# Fitting a nanobody to a carboxylesterase

The surface we are looking at belongs to a carboxylesterase from Oceanospirillaceae. It runs from the enzyme's N-terminal strand, across a short helix, to a largely nonpolar patch, and our binder, a nanobody, covers all three.

Here is the target: MNLIEIPEQVTIEPERTADACLIWLHGLGADGYDFVSLMPHIGKRTDIRSLRCIFPHAPVRPVTFSGGMEMRSWYDIYASSPKRQVSQEQLLGSVSRILSIIQQQIDSGIESHRILLAGFSQGGAVAYQTAADCPHALGGLICLSTYIAELPTHSLSFQPANEALSIMIGHGTRDAVVPISLGDNARHQLEQLGFTPEWQSYPIQHEVCFEEADDVAAFIHRRINIAHPTPQPR

Here is the starting binder, our first lead: EVQLVESGGGLVQPGRSLTLSCAASGFTVSDYFMGWYRQAPGKQRELVAAIYDDFILYADSVKGRFTISRDNAKNSIYLQMNSLRPEDTALYYCAARSLTAMGKYDYWGQGTQVTVSS

Folding the sequences together gives this model.
């Protein structure tokens, strides 16, 4: 497999012509390499030989909650208590960037229902809003150790193309960074919007374990190798 | 007690070859996503090559010239660098990344310098 890096993202290009895409958003202070190491495990559980994997780097910016320390962040965080307060402008700017990446994959010939979006922690909050705002039917959404951000003038509302989107939610029961109650609240909010998300908790902290990675791989398998298989050659 | 010790760096002329070695202790290399990273002056650290089981990944800039390998008996990884160019000049790091933790169990060597100059 080939790794292609530009300042904005890391891409794993498959050996076969790509006909599916996975876009994975990292957490606060990490970078696009954070989930590259999970792909071998996923590849043992499902066929990824035509799957392009895109791992965008969040921009380096000062983070208010961290005393203005510069790190890779999708959006600024002002407070986590009594409730999580985030920059709506920066979050929606990140959403716009990921929507542009999705459009580029569609323009390159990848069918939108073979595009999966995944996010961990801060990246998961961006993934939720990106999937909701996306005008193209996506293959699925994977939300790990994350939450739905409260945006005062942009509440979560799914475009018609994604009103039946398949969603997987995974969360650590001992997560002290993003308490599991926030993941559970996201699940309930989606249920009120008419979704039936797959929910699984694990006895871990703010992290991803092998069992969770197996469940992610199974979800990917169901979405691109069963429900939306490789297009037939013409 | 985890250690990664790189060796094999040096000054070489363009077009020549070097082999980098990374000896690991305190863990088993076959259980980890093992990688070679490099950092040139004034640039960000970048992945050069990685190996886990039969999954092998190369940066586009080095594919066809560099080869990563693993010797489980010596608990070591290697980077064979052929057709070296001045652009390959960097500090080369060996790293281990756990598949189960997001950066939590990342281990880094101190690095070995490779300089490609006439």
């Amino acid at each position: 497999m080939n790794l292609i890096e530009i300042p904005e993202q890391v891409t794993i290009e498959p050996e076969r012509t790509a006909d599916a895409c996975l876009i994975w958003l990292h957490g606060l202070g990490a970078d696009g390499y954070d989930f590259v190491s999970l792909m071998p495990h996923i590849g043992k559980r499902t066929d990824i030989r035509s799957l392009r994997c895109i791992f965008p780097h969040a921009p380096v910016r000062p983070v208010t909650f961290s005393g203005g320390m510069e790190m890779r962040s999708w959006y600024d965080i002002y407070a986590s208590s009594p409730k999580r307060q985030v920059s709506q402008e920066q979050l929606l700017g990140s959403v716009s960037r990921i929507l542009s990446i999705i459009q580029q994959q569609i323009d390159s010939g990848i069918e939108s229902h073979r595009i999966l979006l995944a996010g961990f922690s801060q990246g998961g909050a961006v993934a939720y809003q990106t999937a909701a705002d996306c005008p193209h039917a996506l293959g699925g959404l994977i939300c790990l150790s994350t939450y739905i951000a409260e945006l005062p003038t942009h509440s979560l509302s799914f475009q018609p193309a994604n009103e039946a989107l398949s969603i997987m939610i995974g969360h650590g029961t001992r997560d002290a960074v993003v308490p599991i109650s926030l993941g559970d609240n996201a699940r309930h909010q989606l249920e009120q919007l008419g979704f039936t998300p797959e929910w699984q908790s694990y006895p871990i902290q703010h992290e991803v374990c092998f069992e969770e990675a197996d469940d992610v791989a199974a979800f990917i398998h169901r979405r691109i190798n069963i429900a939306h298989p490789t297009p037939q050659p013409r | 007690e985890v250690q990664l010790v790189e060796s094999g760096g040096g000054l070489v002329q363009p077009g020549r070859s070097l082999t980098l070695s990374c000896a690991a202790s305190g863990f088993t290399v076959s259980d980890y996503f093992m990688g070679w990273y490099r950092q040139a002056p004034g640039k960000q650290r970048e992945l050069v090559a990685a190996i886990y089981d039969d999954f092998i990944l190369y940066a586009d800039s080095v594919k066809g010239r560099f080869t990563i390998s693993r010797d489980n008996a010596k608990n070591s990884i290697y980077l064979q660098m052929n057709s070296l160019r001045p652009e390959d000049t960097a500090l080369y790091y060996c790293a281990a990344r756990s598949l189960t933790a997001m950066g939590k169990y990342d281990y880094w060597g101190q690095g070995t310098q490779v300089t490609v100059s006439s």

All structures and binding changes you will meet are computed, not measured. Numbering is sequential along each chain and follows no antibody scheme.

## Leucine 57 to phenylalanine

We begin in CDR2, where Leu57 rests against the target's Met1 and Ile12. For this binder, phenylalanine is predicted to hinder binding severely. The ring keeps both partners and adds target Leu3 and Pro40, so the contacts alone don't explain the loss. Crowding is one possibility.

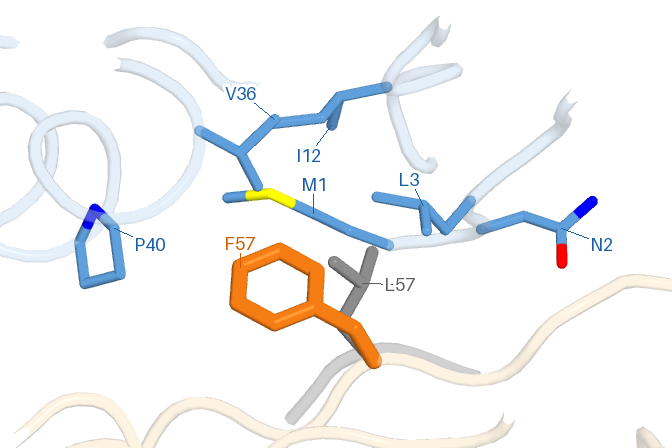
Leucine 57 to phenylalanine, with the old side chain gray, the new one orange, and target residues including Met1, Leu3 and Ile12 blue. Dashes in these pictures mark polar contacts in a single prediction; the text goes by what most predictions agree on, which may be fewer bonds.

## Phenylalanine 33 to threonine, methionine 102 to phenylalanine

Phe33, in CDR1, touches target Ser37 and Pro40, while Met102, in CDR3, meets target Asp34, Phe35, Phe120 and Val208. The modelled complex holds together far less tightly than the current lead's. No reliable pose emerges, and we cannot separate the two effects.

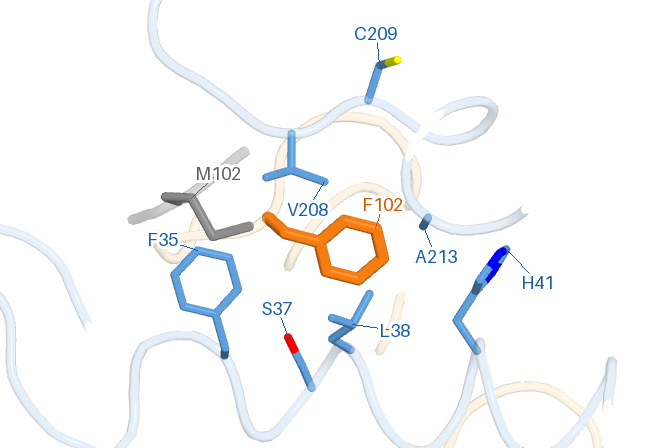
Methionine 102 to phenylalanine, near target Phe35, Leu38 and Val208.

## Phenylalanine 33 to aspartate, leucine 57 to proline

This trial replaces the ring on the target's helix and the leucine beside target Met1 and Ile12. Predicted binding is badly impaired, again without a trustworthy pose. Proline may distort the CDR2 strand, though the new charge could also be responsible.

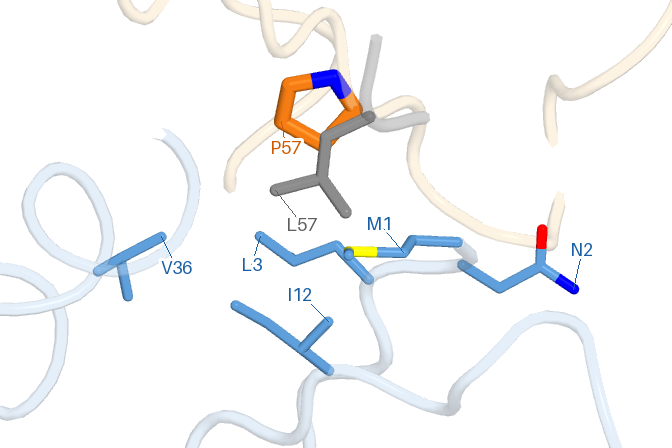
Leucine 57 to proline, near target Met1, Leu3 and Ile12.

## Phenylalanine 33 to leucine

Now Phe33, lying on target Ser37 and Pro40, changes alone. According to the prediction, this variant binds about as well as the current lead, which we retain. Leucine keeps Ser37 and lets go of Pro40, suggesting that the ring is dispensable.

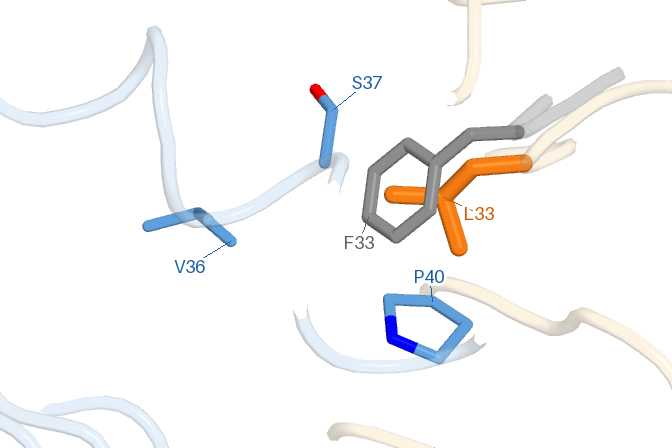
Phenylalanine 33 to leucine, beside target Val36, Ser37 and Pro40.

## Lysine 104 to glycine

Lys104, in CDR3, has no steady partner on the target. The glycine variant is computed to bind more tightly, and becomes the current lead. Glycine only grazes target Asp34, but the binder gains hydrogen bonds to the target's backbone, from Tyr58 to Met1 and from Arg97 to Asp34. Perhaps glycine's flexibility lets the loop settle.

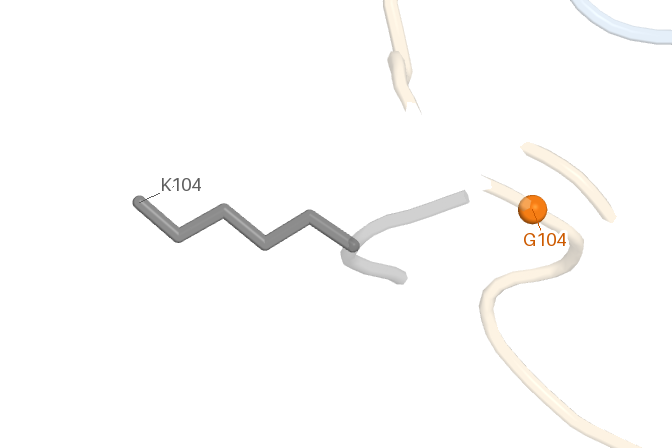
Lysine 104 to glycine, with the old binder laid onto the new pose and no target residue close enough to draw.

## Phenylalanine 55 to tryptophan

Phe55, in CDR2, nestles among target Met1, Met39 and Pro40. We drop this variant, as its predicted binding is weaker. Tryptophan keeps those partners and reaches target Ile48, but binder Ile56 and Arg97 lose hydrogen bonds to the target's backbone. The larger ring may nudge the binder out of position.

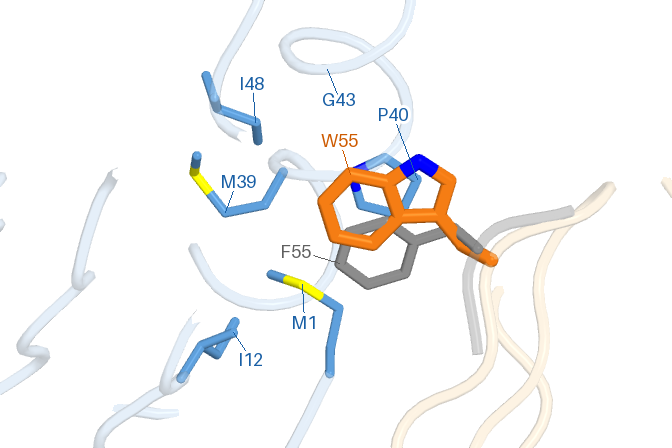
Phenylalanine 55 to tryptophan, among target Met1, Met39, Pro40 and Ile48.

## Leucine 99 to histidine

Leu99, in CDR3, leans on target Ser37 and Phe210. For this binder, histidine is expected to hinder binding greatly. It merely brushes Ser37, and both it and neighbouring Thr100 lose Phe210. Although binder Ala101 finds new contacts, the polar ring seems a poor substitute against that hydrophobic surface.

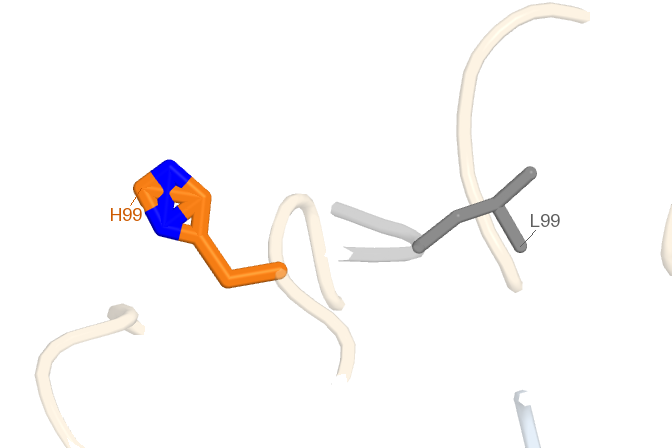
Leucine 99 to histidine, with the old binder overlaid on the new pose and no target residue within drawing range.

## Alanine 59 to tryptophan

Ala59, in CDR2, lightly touches target Asn2 and Leu3. The modelled complex is much weaker than the current lead's. Tryptophan reaches target Glu5, but binder Ile56 and Tyr58 lose their backbone hydrogen bonds to target Met1. Its bulk probably pries the paired strands apart.

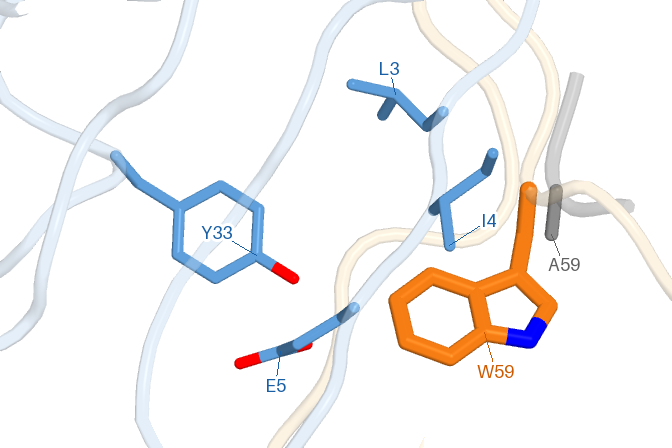
Alanine 59 to tryptophan, near target Leu3, Glu5 and Tyr33.

## Arginine 97 to leucine

Arg97, in CDR3, forms a salt bridge with target Asp34, hydrogen-bonds to the backbone of Tyr33 and Asp34, and touches Ser37. Computed binding is sharply impaired, with no dependable pose to inspect. The likely reason is that leucine supplies neither charge nor side-chain hydrogen bonds.

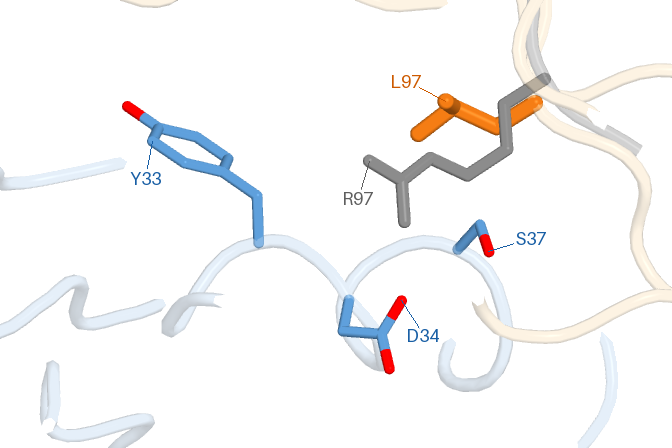
Arginine 97 to leucine, beside target Tyr33, Asp34 and Ser37.

## Phenylalanine 55 to leucine

We return to the ring among target Met1, Met39 and Pro40. According to the prediction, this variant binds far worse than the current lead. Leucine misses Met39, and the backbone bonds to Met1 disappear. Being hydrophobic is apparently not enough here.

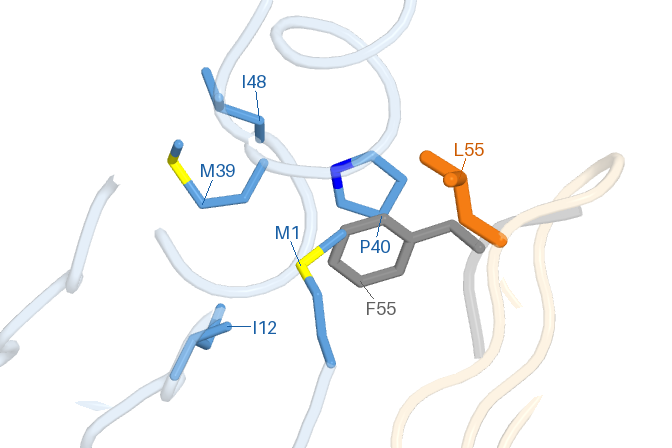
Phenylalanine 55 to leucine, among target Met1, Met39 and Pro40.

## Phenylalanine 55 to methionine, tyrosine 58 to asparagine

The same ring changes together with CDR2's Tyr58, whose backbone pairs with target Met1 and Leu3. This variant is predicted to bind much less tightly. Methionine retains only target Pro40, and asparagine loses the pairing. Either replacement could loosen the strand.

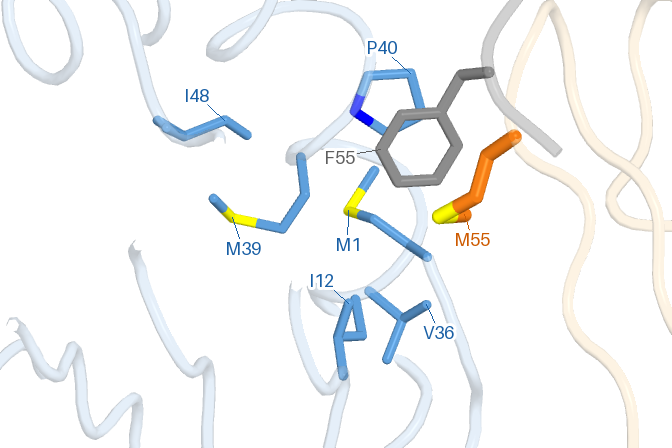
Phenylalanine 55 to methionine, near target Met1, Met39 and Pro40.

## Alanine 101 to lysine

Ala101, in CDR3, just grazes target Asp34. This variant is a keeper, with better predicted binding, and becomes the current lead. Lysine also only grazes Asp34, so the contacts offer no explanation, though longer-range attraction to that acid is plausible.

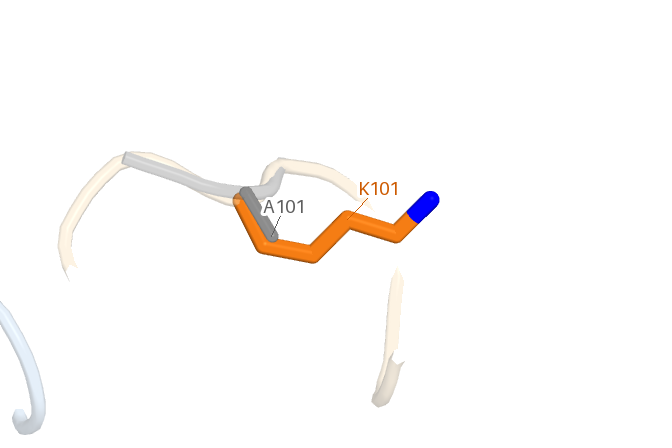
Alanine 101 to lysine, with no target residue near enough to show.

## Methionine 102 to serine, glycine 103 to arginine

Met102 now lies against target Phe35, Phe120 and Val208, while the backbone of Gly103 hydrogen-bonds to target Asp34. For this binder, the pair hinders modelled binding. Both new residues only skim the target's loop around Glu207, and binder Arg97 loses its salt bridge. CDR3 appears to shift, through either replacement or both.

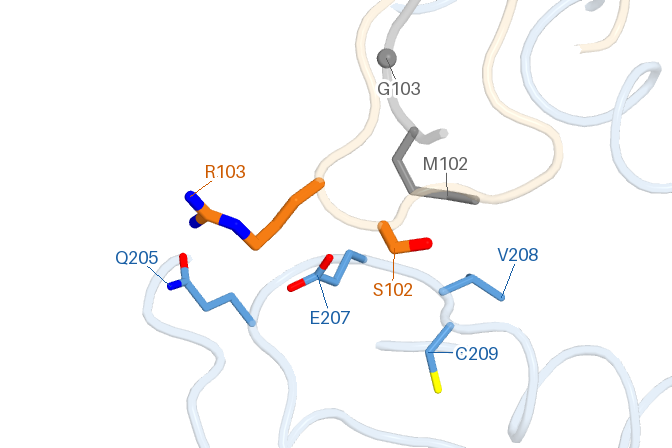
Methionine 102 to serine and glycine 103 to arginine, with the old binder laid onto the new pose, near target Gln205, Glu207, Val208 and Cys209.

## Tyrosine 52 to aspartate

Tyr52, in CDR2, rests on target Pro40. The predicted complex is less tight than the current lead's. Aspartate still touches Pro40, but binder Leu99 loses a hydrogen bond to target Ser37. A small charged group presumably suits proline's nonpolar ring less well.

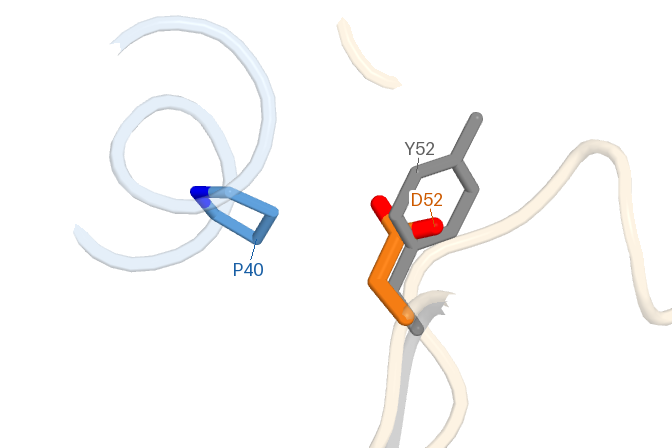
Tyrosine 52 to aspartate, beside target Pro40.

## Phenylalanine 55 to isoleucine

Here a branched side chain replaces the ring contacting target Met1, Met39 and Pro40. Predicted binding is heavily impaired. Isoleucine holds only Pro40, and binder Ile56 loses its backbone bond to Met1. It probably lacks the ring's reach.

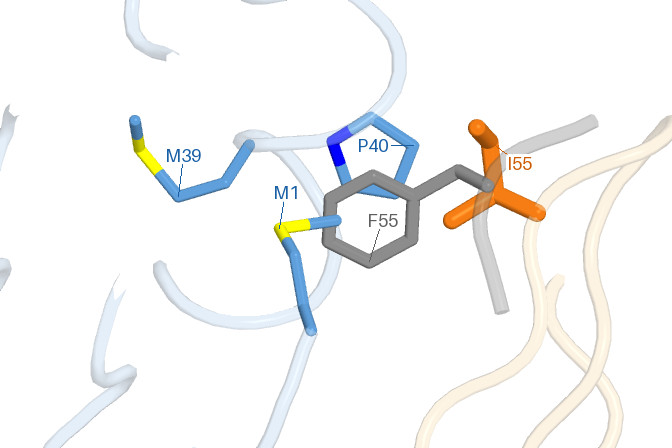
Phenylalanine 55 to isoleucine, among target Met1, Met39 and Pro40.

## Arginine 97 to lysine, methionine 102 to proline

Arg97 engages target Tyr33, Asp34 and Ser37, and Met102 covers target Phe35, Phe120 and Val208. According to the prediction, this variant binds better than the current lead, so both replacements go forward. Lysine preserves the salt bridge and hydrogen bond to Asp34. Proline keeps both phenylalanines, trades Val208 for target Glu207, and may stiffen the loop. We cannot credit either replacement alone.

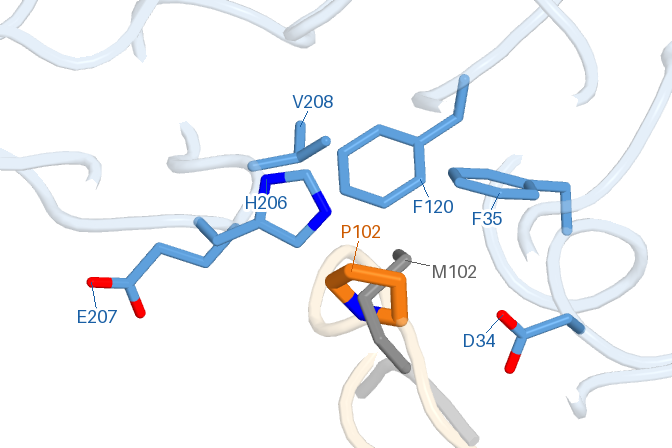
Methionine 102 to proline, near target Phe35, Phe120 and Glu207.

## Proline 102 to arginine

Pro102 sits against target Phe35, Phe120 and Glu207. We drop the arginine variant, which is computed to bind worse. It keeps both rings and gains a salt bridge to target Asp34, but binder Lys97, Ser98 and Leu99 lose hydrogen bonds to the helix. The new pairing seems to cost the loop its fit.

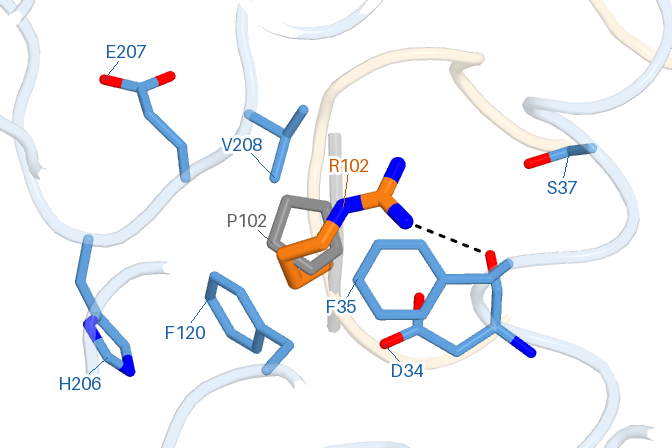
Proline 102 to arginine, near target Asp34, Phe35 and Phe120.

## What this target wants

The best design carries lysine 104 to glycine, alanine 101 to lysine, arginine 97 to lysine and methionine 102 to proline, and is predicted to bind far better than the start.

Here is its sequence: EVQLVESGGGLVQPGRSLTLSCAASGFTVSDYFMGWYRQAPGKQRELVAAIYDDFILYADSVKGRFTISRDNAKNSIYLQMNSLRPEDTALYYCAAKSLTKPGGYDYWGQGTQVTVSS

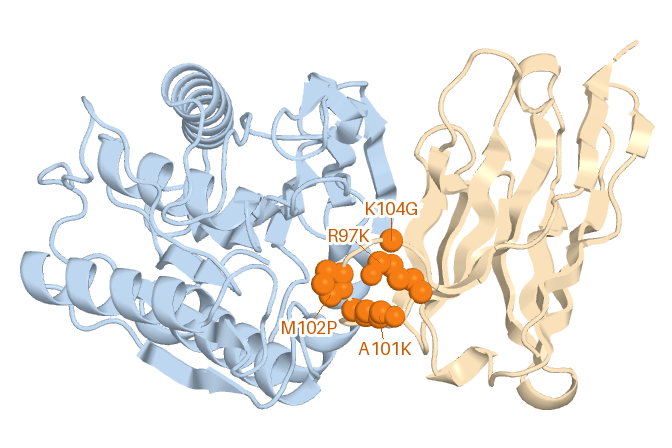
The final complex, with the target pale blue, the binder pale orange and the changed side chains as orange spheres.

Along the target's N-terminal strand, the predictions favor backbone pairing through binder residues 56, 58 and 60, supported by leucine at 57 and a small residue at 59. At 55 they prefer phenylalanine, spanning target Met1, Met39 and Pro40, to every alternative tried. Tyrosine beats aspartate at 52, while 33 tolerates leucine.

In CDR3, they favor a positive charge at 97 facing target Asp34, leucine at 99 against target Phe210, lysine at 101 and glycine at 104. At 102, they favor proline, tested alongside Lys97, against target Phe35 and Phe120.

They discourage extra bulk along the paired strand and polar groups on the nonpolar patches. Above all, they warn against gaining a side-chain contact at the expense of the surrounding backbone hydrogen bonds.